The target is the RteC protein from Bacteroides.

Target sequence: MGEEINRLLSQIDLEIDEIDLYGYDIIPISLSMVHRLQDILTNLRNQLQTYVFSSKEEEISFFKKLRFSFNRLIDKA

Starting binder sequence: SSEDKEEILEELFEEKKIKIKDMIKEKEKEFEKFIKENKEDKEDSEEFIKKHKKFIIQIILVKLLLEFYEFLIKLRKKNE

All structures and binding outcomes here are computed estimates, and none has been measured.

Problem: Binder I60, in helix 2, grazes target V34. Does the substitution I60Q sacrifice predicted binding strength?

Solution: No, predicted strength improves. Q60 lightly touches target L31 and V34, too little to explain the gain. This variant becomes the reference, the best design so far, on which the next step builds.

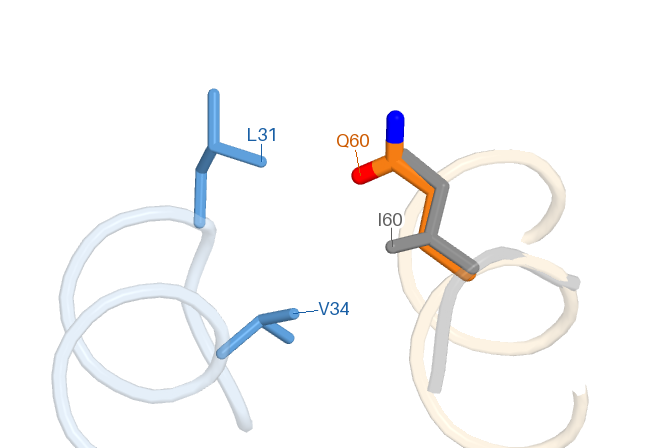
I60Q is shown near target L31 and V34, with the old side chain gray, the new one orange and target residues blue. Throughout, dashed lines are the polar contacts of just the one model drawn; the text goes by what most predictions agree on, which may be fewer bonds.

Problem: Binder E15 has no steady contact, L65 rests against target F70, L73 and I74, and Y69 against F70. Are E15Q, L65R and Y69F together likely to reinforce the interaction?

Solution: No, it is likely undermined severely, and no reliable pose emerges. Burying arginine in a hydrophobic patch is a plausible cause, though no substitution is isolated. The reference stays.

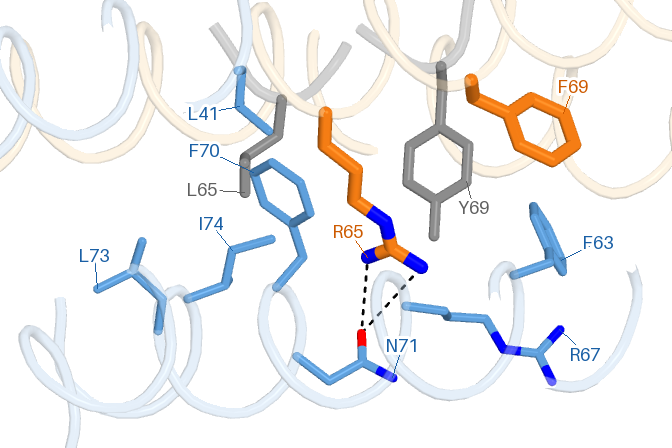
L65R and Y69F are shown with target F70, L73 and I74.

Problem: Binder I57, in helix 2, lies against target I29, S30 and L31. Up, down or flat: how does I57N affect predicted binding?

Solution: Flat, so it is not kept. N57 touches target I29 and hydrogen-bonds to its backbone, while binder Q58 loses its bond to the backbone of target A77. These changes may cancel.

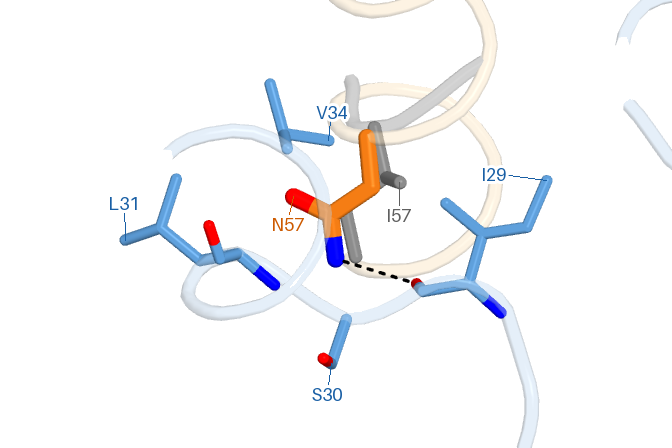
I57N is shown with target I29, S30 and L31.

Problem: Binder Q60 brushes target L31 and V34. In which direction, if any, does Q60H move predicted binding?

Solution: There is no clear change. H60 settles against target V34, apparently to little benefit, and Q60 stays.

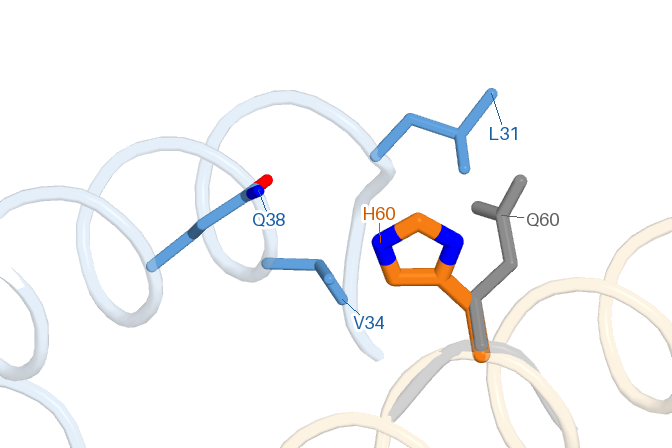
Q60H is shown with target L31 and V34.

Problem: Binder I8, in helix 1, touches target I60. Does I8T sacrifice predicted strength?

Solution: No, predicted strength is preserved. The smaller, more polar threonine has no steady contact, suggesting that this one matters little. The reference keeps I8.

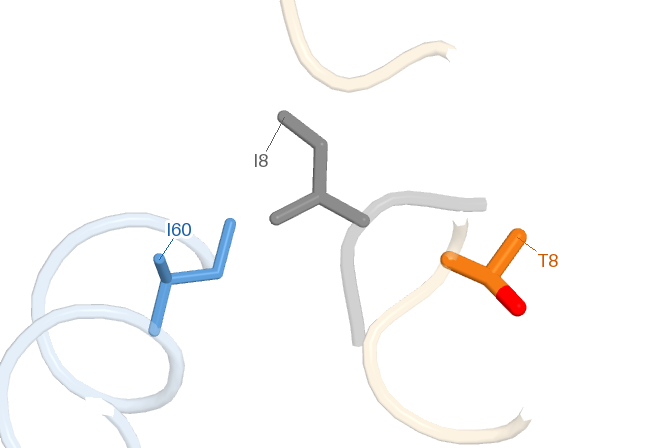
I8T is shown with target I60.

Problem: In binder helix 2, L64 meets target L37, Q38 and L41; F68 nestles among L41, L44, R45, L66 and F70; and Y69 touches F70. Are L64A, F68Y and Y69A likely to reinforce the interaction?

Solution: No, it is likely weakened greatly, with no trustworthy pose. The alanines remove packing surface and tyrosine brings a hydroxyl into nonpolar surroundings; any of these could contribute. None is kept.

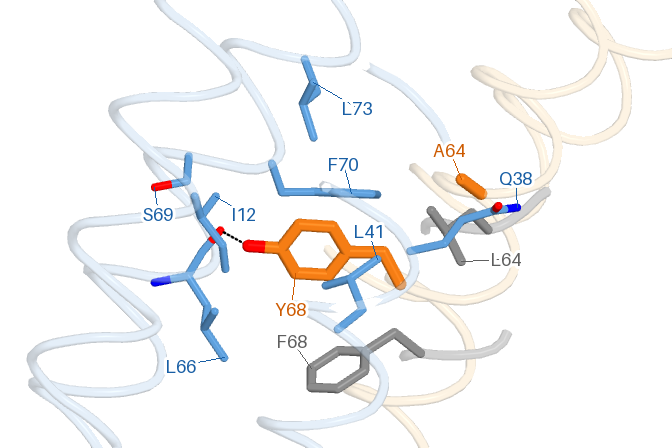
F68Y and L64A are shown with target Q38, L41, L66 and F70.

Problem: Binder I8 contacts target I60. Is predicted binding up, down or flat with I8L?

Solution: Flat, and I8 stays. Leucine, like threonine, loses the contact without evident cost, so the position seems peripheral.

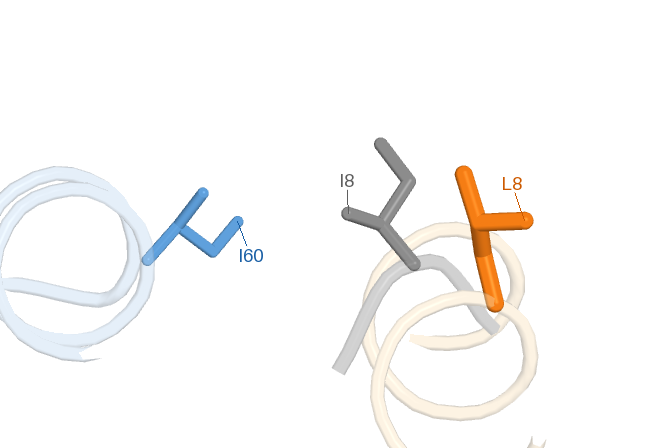
I8L is shown with target I60.

Problem: Binder I8 touches target I60, L9 lies against E59, I60 and F63, and Q58 hydrogen-bonds to the backbone of A77. Which way, if any, do I8V, L9S and Q58M move predicted binding?

Solution: Downward, so the reference stands. V8 retains its contact, S9 has no steady partner, and M58 touches target I29 and A77 without the hydrogen bond. Near target K56, binder E6 loses its salt bridge and binder R76 brings a like charge. Lost packing at position 9 is a reasonable suspect, but is not tested alone.

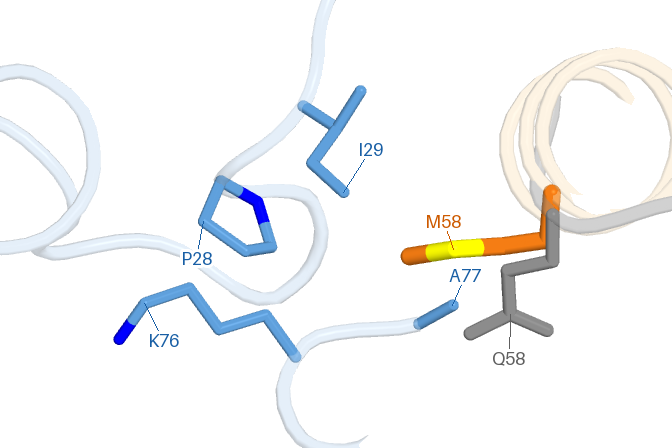
Q58M is shown with target I29 and A77.

Problem: Binder L9 meets target E59, I60 and F63, F13 meets F63, and I57 meets I29, S30 and L31. Do L9I, F13L and I57N sacrifice predicted strength?

Solution: No, predicted strength rises, and all three enter the reference. I9 contacts target I60 and F63, and L13 contacts F63. N57 touches target I29 and L31 and bonds to the I29 backbone, while binder Q58 again loses its hydrogen bond. Since I57N alone is neutral, the gain may involve a better fit around target F63.

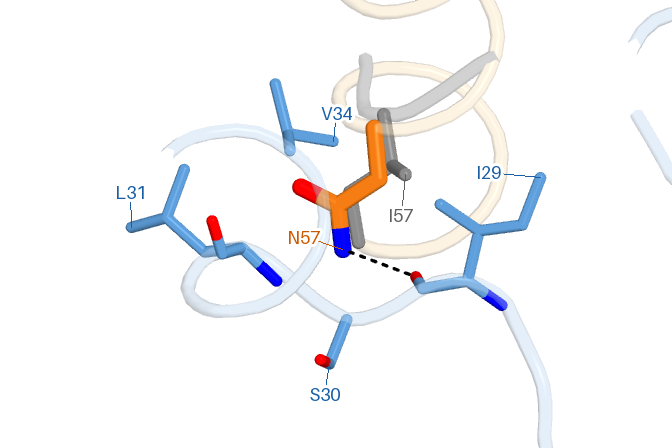
I57N is shown with target I29, S30 and L31.

Problem: Binder E6 forms a salt bridge with target K56 and sits near the like-charged E59. Binder E67 grazes target R45, and F68 occupies the site around L41 and F70. Are E6Y, E67R and F68L likely to reinforce the interaction?

Solution: No, it is likely badly undermined, and the pose is uncertain. Removing a salt bridge, placing arginine near target R45 and losing the aromatic ring could each hurt. The reference is unchanged.

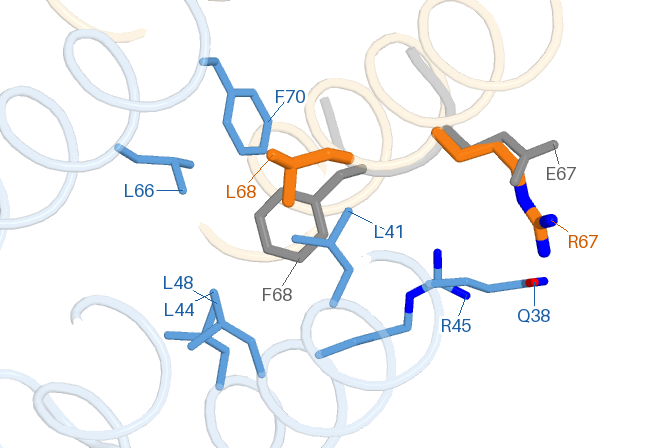
F68L and E67R, overlaid on the earlier design's pose, are shown with target L41, R45 and F70.

Problem: Binder F68 sits among target L41, L44, R45, L66 and F70. Does F68Y alone send predicted binding up, down or leave it flat?

Solution: Down, so F68 stays. Y68 keeps those neighbours and hydrogen-bonds to the backbone of target R45, while binder K5 and I9 gain contact with target E57 and E59. The bond probably fails to repay the cost of burying a polar hydroxyl.

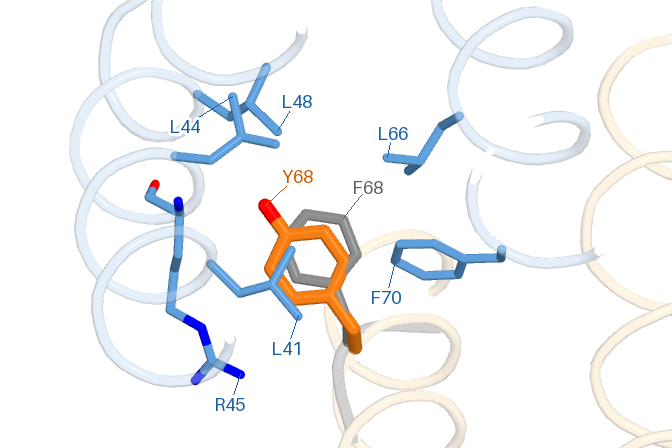
F68Y is shown with target L41, L44, R45, L66 and F70.

Problem: Binder L12, in helix 1, only just reaches target R67. What direction, if any, does predicted binding take with L12E?

Solution: It holds level, and L12 remains. E12 lies against target R67 and forms a salt bridge, but water competes for such charges, which may leave little net gain.

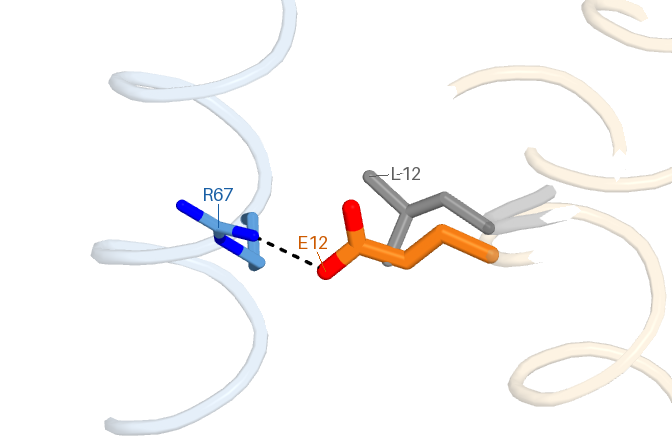
L12E is shown with target R67.

Problem: The ring of binder F68 contacts target L41, L44, R45, L66 and F70. Does F68H sacrifice predicted strength?

Solution: Yes, predicted strength falls sharply, and the substitution is dropped. H68 loses target L66, although binder I9 gains target E59 and binder K27 bonds to the backbone of target A77. Histidine is smaller and more polar than phenylalanine, so together with tyrosine it suggests that this site prefers a fully nonpolar ring.

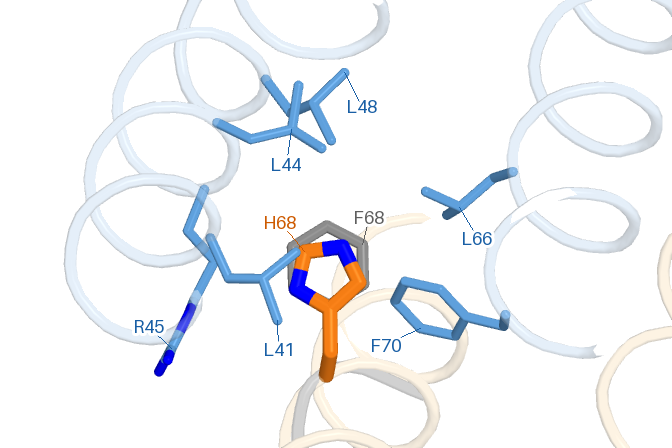
F68H is shown with target L41, L44, R45, L66 and F70.

Problem: Binder L65 rests on target F70, L73 and I74. Is L65I likely to reinforce the interaction?

Solution: No, it is likely left as is, and L65 stays. I65 keeps the same partners, and binder K54, L61 and F68 pick up target P28, L73 and L48, respectively. The patch seems to accept either branched hydrophobic shape.

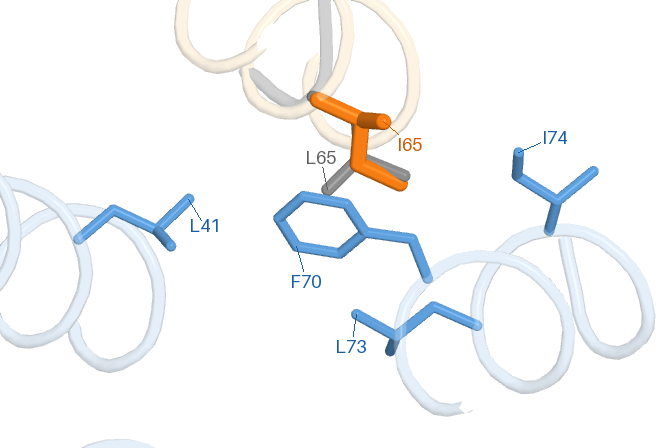
L65I is shown with target F70, L73 and I74.

Problem: Binder I9 touches target I60 and F63, L61 touches I29, and F68 fills the site around L41 and F70. With I9P, L61K and F68I, is predicted binding up, down or flat?

Solution: Far down, with no dependable pose. Proline can disrupt helix 1, lysine puts charge at a hydrophobic contact, and isoleucine lacks the ring, but their effects cannot be separated. None is carried forward.

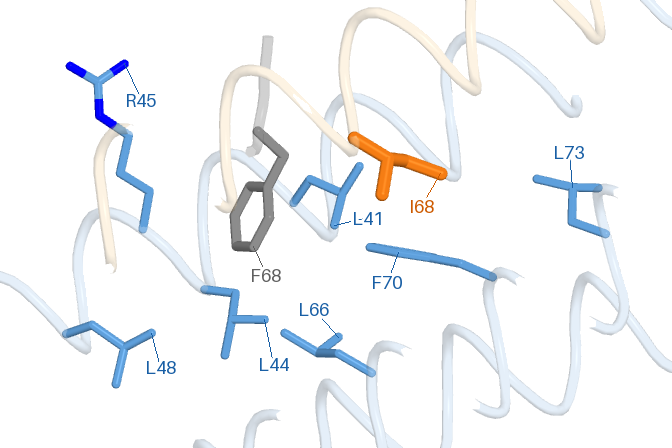
F68I is shown with target L41, L44, L66 and F70.

Problem: Binder L13 lies against target F63. In which direction, if any, does restoring phenylalanine with L13F shift predicted binding?

Solution: Downward, so L13 stays. F13 still touches target F63, binder K27 bonds to the backbone of target A77, and binder E6 leaves the like-charged target E59. These contacts do not explain the decline. Leucine may simply fit better, which supports a role for F13L in the earlier gain.

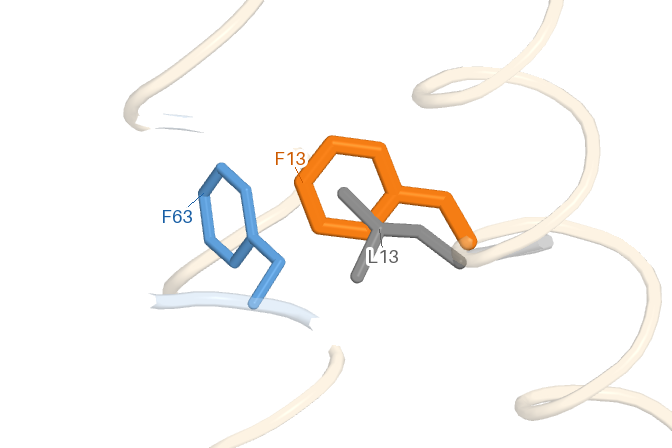
L13F is shown with target F63.

Problem: Binder K16, in helix 1, hydrogen-bonds to target N71. Does K16Q sacrifice predicted strength?

Solution: No, predicted strength improves greatly, giving a new reference. Q16 keeps the hydrogen bond, perhaps benefiting from having no positive charge near target R67. Binder K5, I8 and I9 gain contact with target E57, I60 and E59, respectively. Binder E6 no longer sits close to target E59, and binder I20 and L65 lose target I74.

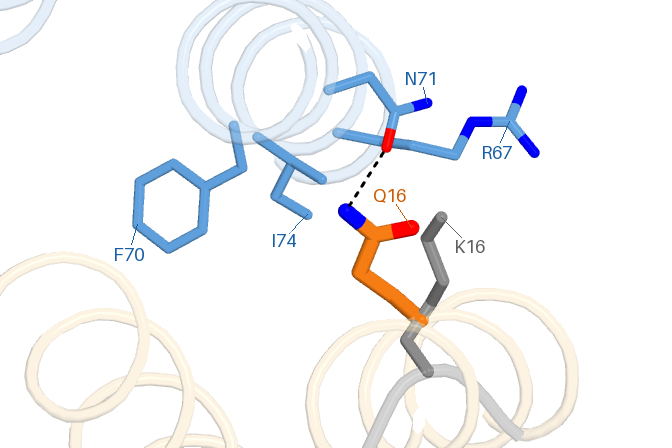
K16Q is shown with target R67 and N71.

Problem: Binder L75, late in helix 2, touches target L48 and Q49. Is L75N likely to reinforce the interaction?

Solution: No, it is likely about the same, and L75 is retained. N75 hydrogen-bonds to the backbone of target L48, which may offset the lost packing.

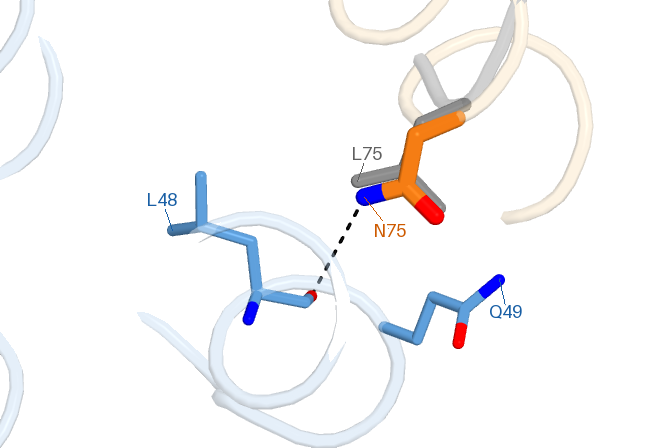
L75N is shown with target L48 and Q49.

Problem: Binder L65 now contacts target F70 and L73. Is predicted binding up, down or flat with L65M?

Solution: Flat, so the reference stays. M65 also reaches target I74, but like isoleucine it seems just another acceptable hydrophobic residue here.

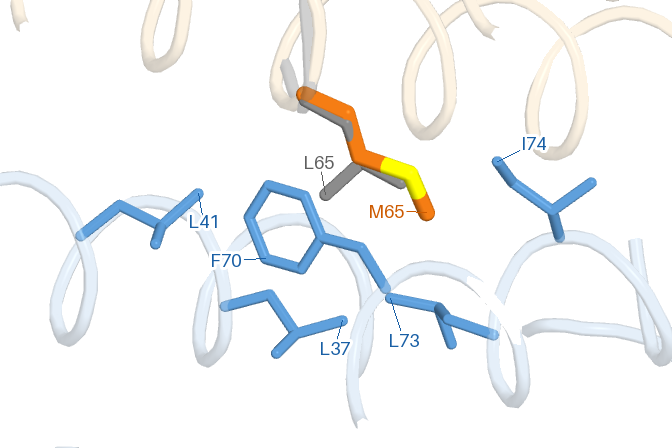
L65M is shown with target F70, L73 and I74.

The best design overall carries L9I, F13L, K16Q, I57N and I60Q. It has a confidently modelled interface and is predicted to bind far better than the start.

Final binder sequence: SSEDKEEIIEELLEEQKIKIKDMIKEKEKEFEKFIKENKEDKEDSEEFIKKHKKFINQIQLVKLLLEFYEFLIKLRKKNE

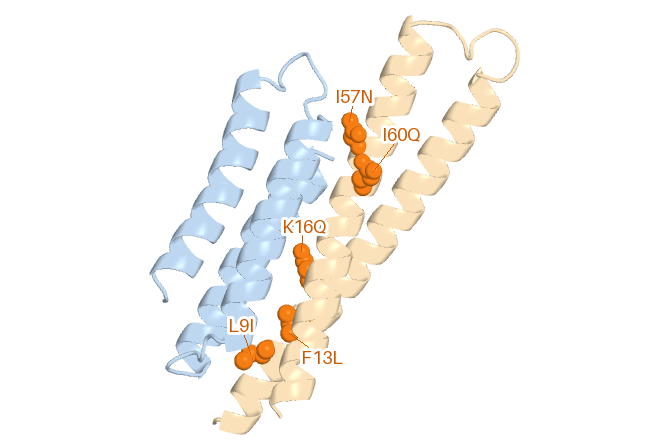
The final complex is shown with the target pale blue, the binder pale orange and the changed side chains as orange spheres.

The predictions favor a hydrophobic core along binder helix 2, with phenylalanine at 68 among target L41, L44, R45, L66 and F70. Beside it, binder position 65 accepts leucine, isoleucine or methionine against target F70 and L73. On helix 1, they favor I9 and L13 against target F63, and neutral, polar Q16 facing target N71. Glutamine is preferred to isoleucine at binder position 60, while positions 8, 12, 57 and 75 tolerate the polar replacements tried.

The predictions argue against polar rings at 68 and phenylalanine at 13. Combinations that shrink hydrophobic contacts, put charge into them or place proline in a helix also fare poorly, and an added hydrogen bond or salt bridge does not by itself ensure stronger predicted binding.